Biochemist: The target is an SRPBCC family protein from Nocardiaceae: MMYEVRVVKTIAAPIEDVFEWMTNSDNYRRVPGVFAARVLRPGTPPPQGPGAVREVVTAGMKLTERIVELDRPVLMRYRVLTSFPPMRHESGSMSFHAENGGTTVTWVSRFESTAPILTGLASRALGAAVAVGFRGVLRTAGKELGGAK

The starting design is a 65-residue minibinder: NEEEEVEVVASVVFDGELFRVSFPVKKKYLNNPELIEQAARLMLYVAIGEKELEDDDDSEVEIEV

Predicted starting complex, target first:
């Protein structure tokens, strides 16, 4: 069963600032519920250009992901390489659109749960957990850059 | 029957508040508590996160299957 999680938030800050905040996973260390966020392998250019592999650990999930494309300041695409609970990740992206003195971020992830214990209704919890994570990051970005909007 | 399901209940106190979740588990997983613990952690993470975000998060969320 394929899930698509889509979270949209407008942040009251210039697009370049929002893009740089969101694409630097070191900032995720300040997100409530994130235990660790670090670069495992630098990209080109370092630290977090395309090819960078990052790790993010929360109480509910542990992920590694690679940046596959950066089109500054409008798009980042990434791929989850490993996860626990396990998933087959199809695609992930953040897109950024400047409007009325703010920036609208659209964060989309498509994936399928491969966790053997998560069946039926419980498998929907993985989608909800991904959404909670995205909302938490975006809320923190909004607070640090200019306030939630 | 190992395909039969039982209800698992897990709870945690976070910031002085009790969070409680329940979910079905096939009997064949009952002797594998690490998997059950991980599912419980995921469910509690969702419950806590949704509560913490409900008051001041104006993001729009869509989950499709």
């Amino acid at each position: 069963m394929m899930y698509e999680v889509r979270v949209v938030k407008t942040i009251a800050a210039p697009i370049e600032d929002v893009f740089e905040w969101m694409t630097n996973s070191d900032n995720y260390r300040r997100v409530p519920g994130v235990f660790a966020a670090r670069v495992l392998r630098p990209g080109t250019p370092p630290p977090q250009g395309p090819g960078a592999v990052r790790e993010v650990v929360t109480a509910g999930m542990k992920l590694t992901e690679r940046i596959v494309e950066l089109d500054r300041p409008v798009l980042m695409r990434y791929r989850v390489l490993t996860s626990f609970p396990p998933m087959r990740h199809e695609s992930g992206s953040m897109s950024f659109h400047a409007e009325n003195g703010g920036t609208t971020v659209t964060w989309v992830s498509r994936f399928e749960s491969t966790a053997p214990i998560l069946t039926g209704l419980a498998s929907r919890a993985l989608g909800a957990a991904v959404a909670v994570g995205f909302r938490g990051v975006l809320r923190t970005a909004g607070k640090e850059l200019g306030g939630a909007k | 029957n190992e395909e039969e399901e039982v209800e698992v209940v897990a709870s945690v106190v976070f910031d002085g508040e009790l969070f409680r979740v329940s979910f079905p588990v096939k009997k064949k997983y009952l002797n594998n508590p690490e998997l059950i613990e991980q599912a419980a952690r995921l469910m509690l993470y969702v419950a806590i996160g949704e509560k913490e975000l409900e008051d001041d998060d104006d993001s729009e969320v869509e989950i499709e299957v």

Where do they meet?

Structural biologist: The binder's first helix lies against the target's helical stretch around A125 and A129, and nearby loops. Its third strand pairs with the target's E4 to V8, and an acidic loop between them faces the target's K9, R135, R139 and K143. All structures and binding outcomes here are computed predictions, with no assay behind them. Each step modifies the best design so far, the parent, and only improvements are kept.

Biochemist: Does L35->E give better affinity than the parent has?

Structural biologist: No, predicted affinity is about equal. Leucine in this helix position rests on the target's I117. Glutamate touches both I117 and P116, so its carbon stem may be an adequate substitute.

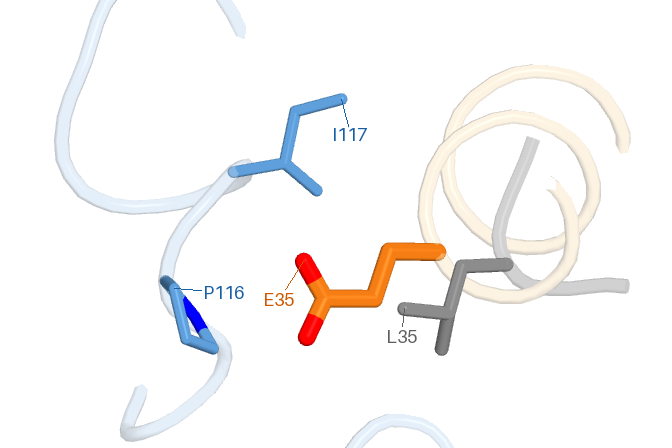
L35->E beside the target's P116 and I117, with old side chains gray, new ones orange and target residues blue. Here and below, any dashes link polar atoms that lie close in one sampled model; only those that persist from model to model count as bonds in the text.

Biochemist: With V61->I and E62->Q, would the binder lose grip?

Structural biologist: Yes, its modelled grip loosens. Strand position 61 still meets the target's V7 and R135, and 62 keeps its backbone hydrogen bond to R6. These contacts don't explain the loss.

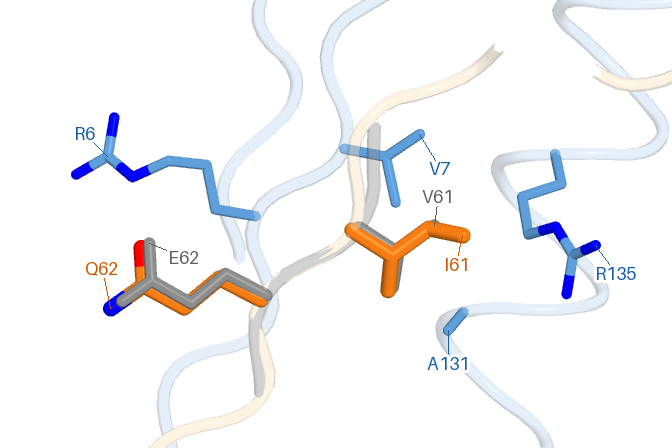
V61->I and E62->Q near the target's R6, V7, A131 and R135.

Biochemist: Should S59->L go into affinity maturation?

Structural biologist: No, it is predicted to undermine binding severely. The loop serine lies against the target's K9, whereas leucine reaches V7 and R135. The binder's D56 trades its salt bridges with R139 and K143 for one with K9, and D57 loses R135. The bulk probably displaces the acidic loop.

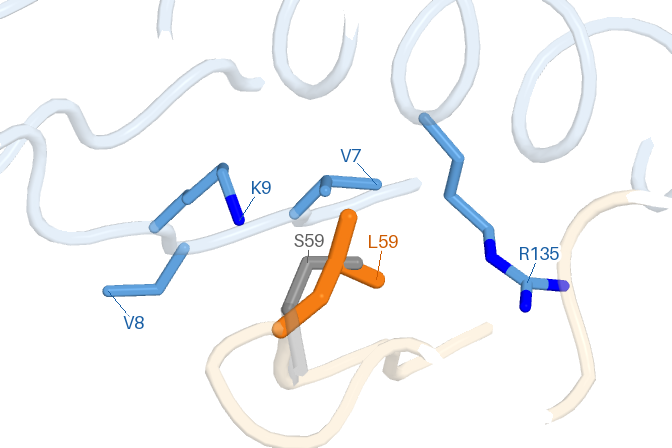
S59->L among the target's V7, V8, K9 and R135.

Biochemist: Do R41->K and M43->E make the binder less effective?

Structural biologist: No, it is predicted to bind about as well. On the helix, either basic residue at 41 only grazes the target's A59 and G60. Glutamate at 43 keeps methionine's contact with A125 but loses A122, which seems dispensable.

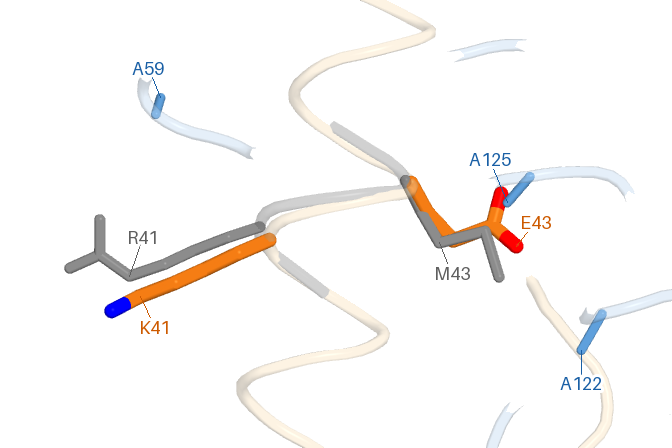
R41->K and M43->E near the target's A59, A122 and A125.

Biochemist: Does D56->E improve affinity?

Structural biologist: No, computed affinity is much the same. The longer loop side chain no longer lies against the target's R139, but keeps the salt bridges to R139 and K143. Charge may matter more than length.

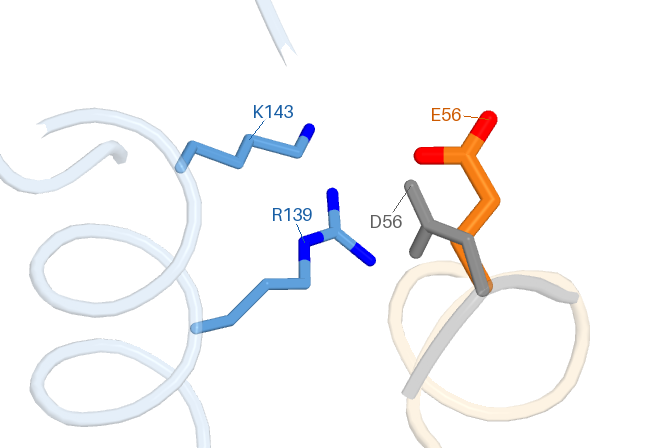
D56->E facing the target's R139 and K143.

Biochemist: Would Y45->I loosen the grip?

Structural biologist: Yes, in the prediction it does. From the helix, tyrosine spans the target's T58, G60, A129 and V132. Isoleucine reaches only A59 and G60, and is probably too short to cover that patch.

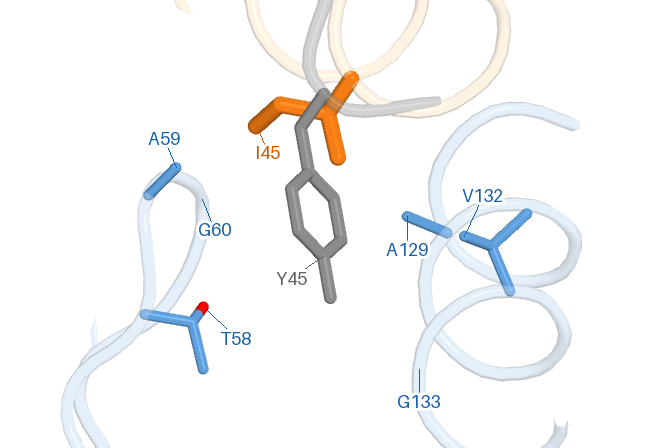
Y45->I beside the target's T58, G60, A129 and V132.

Biochemist: Is L42->Y one for the maturation round?

Structural biologist: No, predicted binding is far weaker. This helix leucine nestles among the target's P85, L118, A125, L126 and A129. Tyrosine yields no reliable bound structure, so I can only infer that its ring and hydroxyl fit poorly in that hydrophobic pocket.

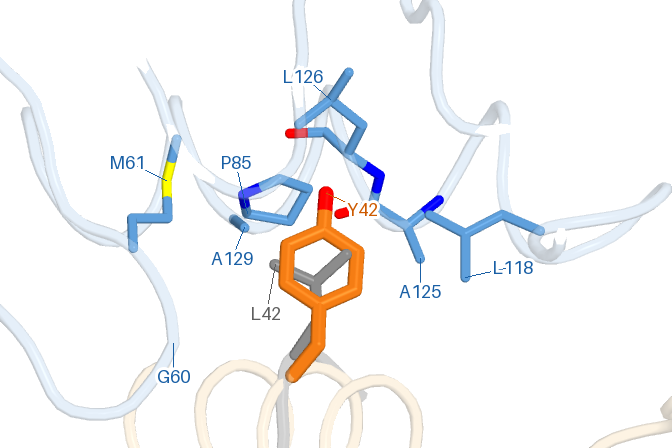
L42->Y at the target's P85, L118, A125, L126 and A129.

Biochemist: Is the binder less effective with D56->E and D58->S?

Structural biologist: No, predicted binding is about level. Glutamate again pairs with the target's R139 and K143. At 58, a hydrogen bond to the target's K9 replaces the salt bridge, apparently well enough.

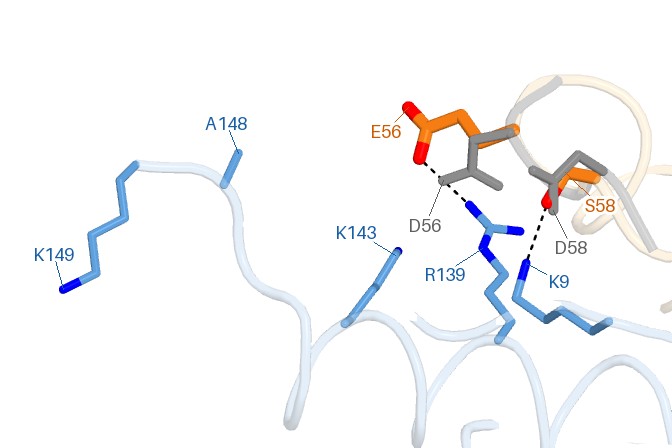
D56->E and D58->S near the target's K9, R139 and K143.

Biochemist: Do Y29->I and D58->G raise affinity?

Structural biologist: No, predicted affinity is poorer. The loop tyrosine covers the target's P116 and I117 and hydrogen-bonds to P116's backbone, while isoleucine just brushes I117. Glycine gives up the K9 salt bridge, and the binder's D56 loses its bridge to R139. Either substitution could be responsible.

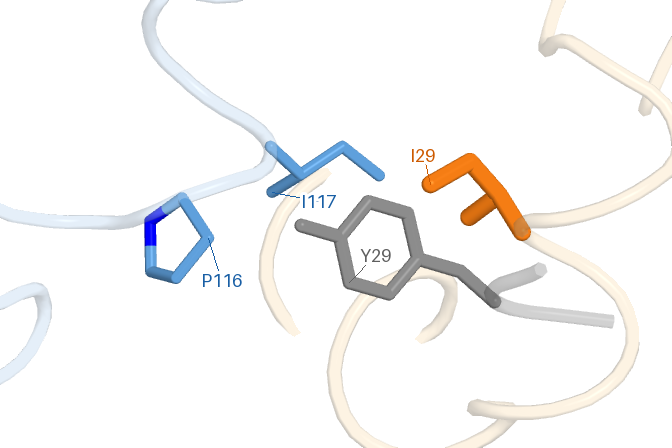
Y29->I beside the target's P116 and I117.

Biochemist: Would E5->S cost any grip?

Structural biologist: No, modelled grip stays about the same. This glutamate in the first strand only skims the target's T119, and serine makes no lasting contact, so there seems little to lose.

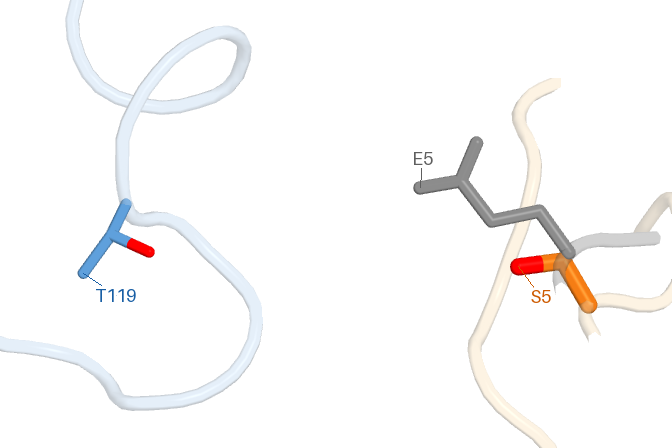
E5->S near the target's T119.

Biochemist: Should I63->V and E64->D go into maturation?

Structural biologist: They're optional, since predicted binding seems unaffected, and the parent stays. Valine keeps the target's V5 and trades A131 for G127. Aspartate retains the backbone bond to the target's E4 and eases the closeness of their like charges, without evident benefit.

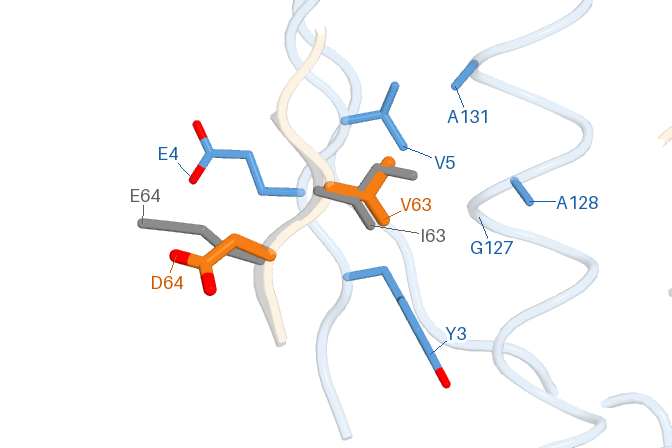
I63->V and E64->D near the target's E4, V5, G127 and A131.

Biochemist: Do Y45->L and S59->M make binding less effective?

Structural biologist: Yes, much less in the prediction. Leucine leaves tyrosine's patch and meets only the target's A59. Methionine extends beyond K9 to V7, R135, L138 and R139, while the binder's D56 loses K143. Both echo earlier losses, but their shares can't be separated.

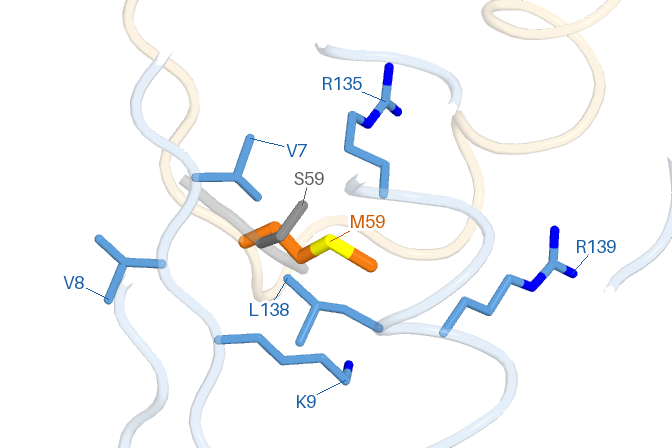
S59->M among the target's V7, K9, R135, L138 and R139.

Biochemist: Do R41->E and S59->W give better affinity?

Structural biologist: No, computed affinity falls. Position 41 remains marginal despite its reversed charge. Tryptophan reaches the same target residues as methionine, and the binder's D56 and D57 lose their bridges to K143 and R135, respectively. I suspect bulk at 59 again, though it isn't isolated here.

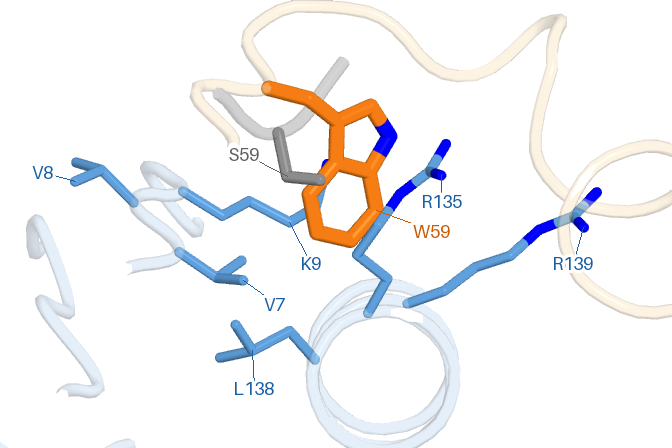
S59->W among the target's V7, K9, R135, L138 and R139.

Biochemist: Would the grip slacken with D56->L and I63->V?

Structural biologist: Yes, it is expected to. Leucine touches the target's R139 but cannot form salt bridges with it or K143. Valine shifts from A131 to G127, as in an earlier neutral pair, so the missing charge is the likelier cause.

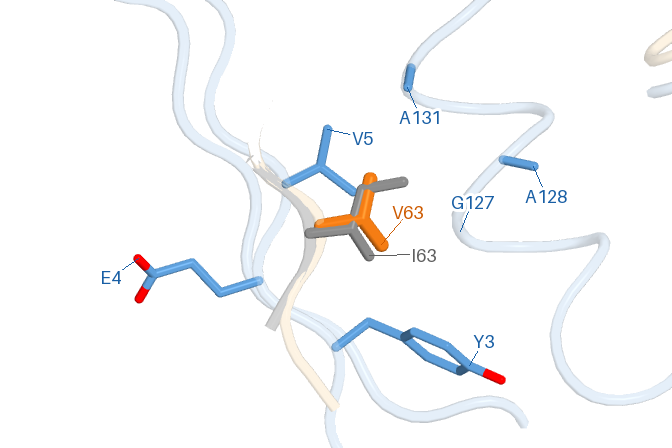
I63->V near the target's V5, G127 and A131.

Biochemist: Does Y45->Q belong in the maturation round?

Structural biologist: No, it appears to weaken predicted binding. Glutamine hydrogen-bonds to the target's T58 and the backbones of G60 and A129, but loses V132. Those polar bonds apparently don't make up for a broad aromatic face.

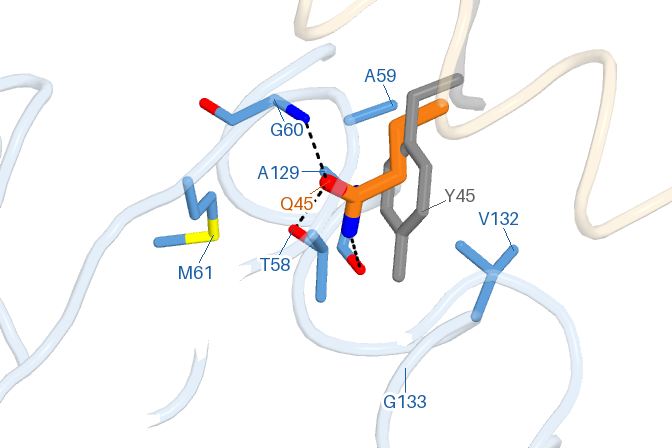
Y45->Q beside the target's T58, G60, A129 and V132.

Biochemist: Do A39->I and Y45->F leave the binder less effective?

Structural biologist: No, it is predicted to bind better, and this becomes the parent. Alanine on the helix hardly reaches the target's I117 and L118, while isoleucine settles against L118, L121 and A122. Phenylalanine keeps tyrosine's patch and adds G133. The binder's F23 also gains the target's L121. Fuller hydrophobic packing probably helps, but neither substitution can take sole credit.

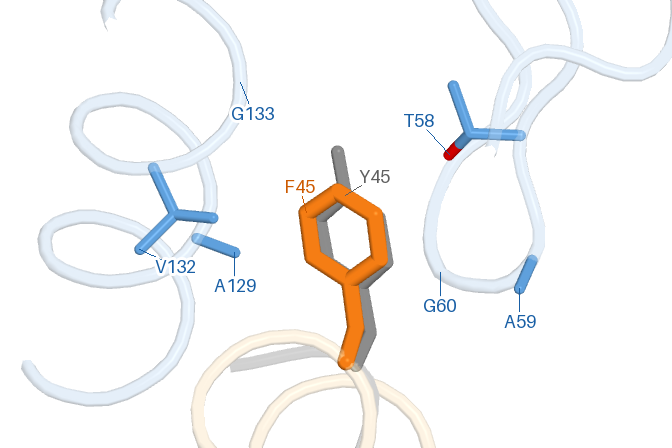
Y45->F against the target's T58, G60, A129, V132 and G133.

Biochemist: Does L53->F improve on this parent's affinity?

Structural biologist: No, predicted affinity drops. Near the helix end, leucine lies against the target's R135 and R139. Phenylalanine keeps both and adds V132 and G136, so the contacts leave the drop unexplained.

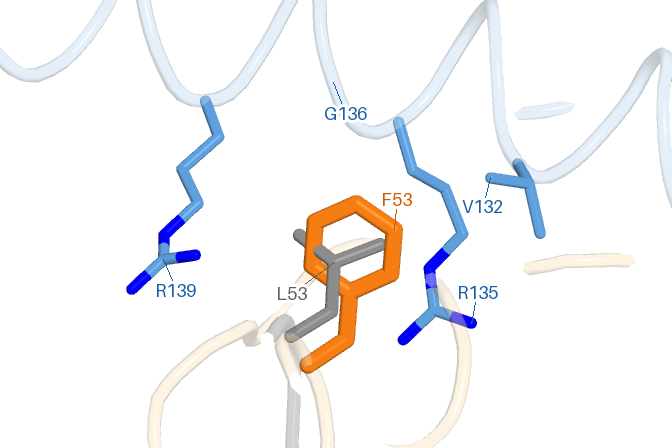
L53->F beside the target's V132, R135, G136 and R139.

Biochemist: Would M43->W lose grip?

Structural biologist: No, modelled grip tightens, making this the new parent. Methionine by now scarcely reaches the target's A125, whereas tryptophan lies across R124, A125 and A128. The small alanines presumably leave room for its broad ring.

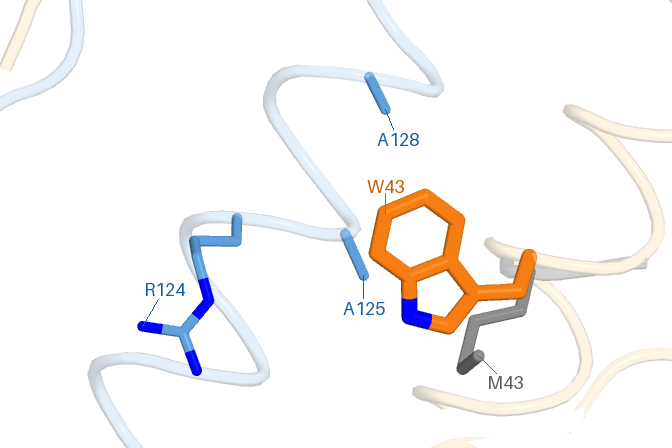
M43->W against the target's R124, A125 and A128.

Biochemist: Should E3->D and L53->F go into maturation?

Structural biologist: No, together they sharply undermine predicted binding. Neither acid at loop position 3 holds a target contact. Phenylalanine again adds the target's V132 and G136, while the binder's N32, L35 and I63 lose I117, A115 and Y3, respectively. L53->F is suspect from before, but the size of this loss is unclear from the contacts.

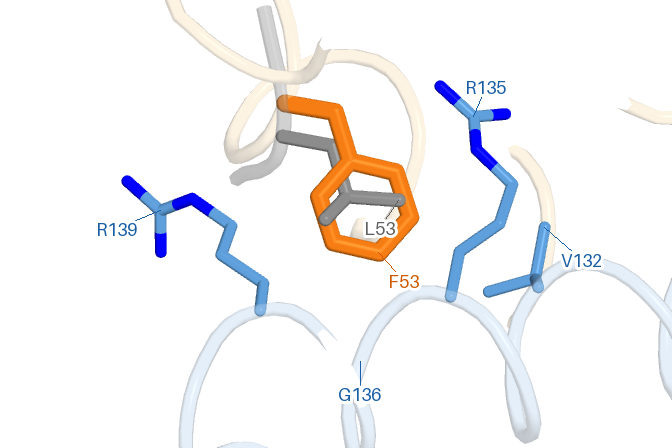
L53->F near the target's V132, R135, G136 and R139.

Biochemist: Which design is best overall?

Structural biologist: The one carrying A39->I, M43->W and Y45->F. Its interface is confidently modelled, and it is predicted to bind far better than the start.

Its sequence is: NEEEEVEVVASVVFDGELFRVSFPVKKKYLNNPELIEQIARLWLFVAIGEKELEDDDDSEVEIEV

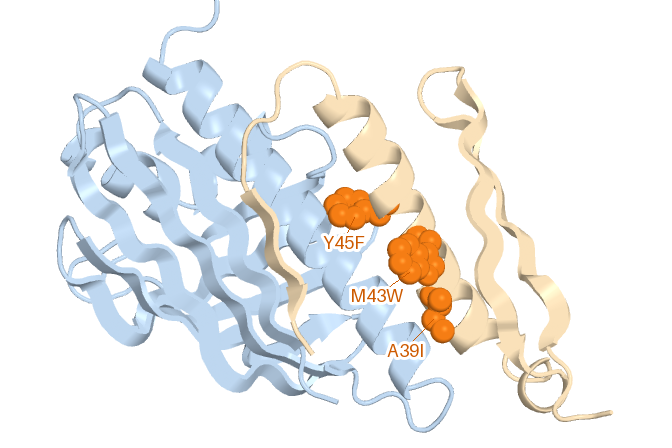
The final complex, with the target pale blue, the binder pale orange and side chains differing from the start as orange spheres.

Biochemist: So what does this target want from a binder?

Structural biologist: The predictions favor a closely fitted hydrophobic helix face. That means leucine at 42 in the pocket by the target's P85 and L126, tryptophan at 43 over A125 and A128, and an aromatic ring at 45 between G60 and A129. Isoleucine at 39, against L118 and L121, helps as part of a pair with phenylalanine at 45.

They also favor a small residue at binder position 59 and acids at 56 and 57, facing the target's R139 and R135. The third strand keeps its backbone pairing with the target's E4, R6 and V8. Binder positions 5, 35 and 64 tolerate the substitutions tried.

Avoid tyrosine at 42, phenylalanine at 53, nonaromatic residues at 45, bulk at 59 and, probably, losing the charge at 56. Touching more of the target does not by itself improve predicted binding.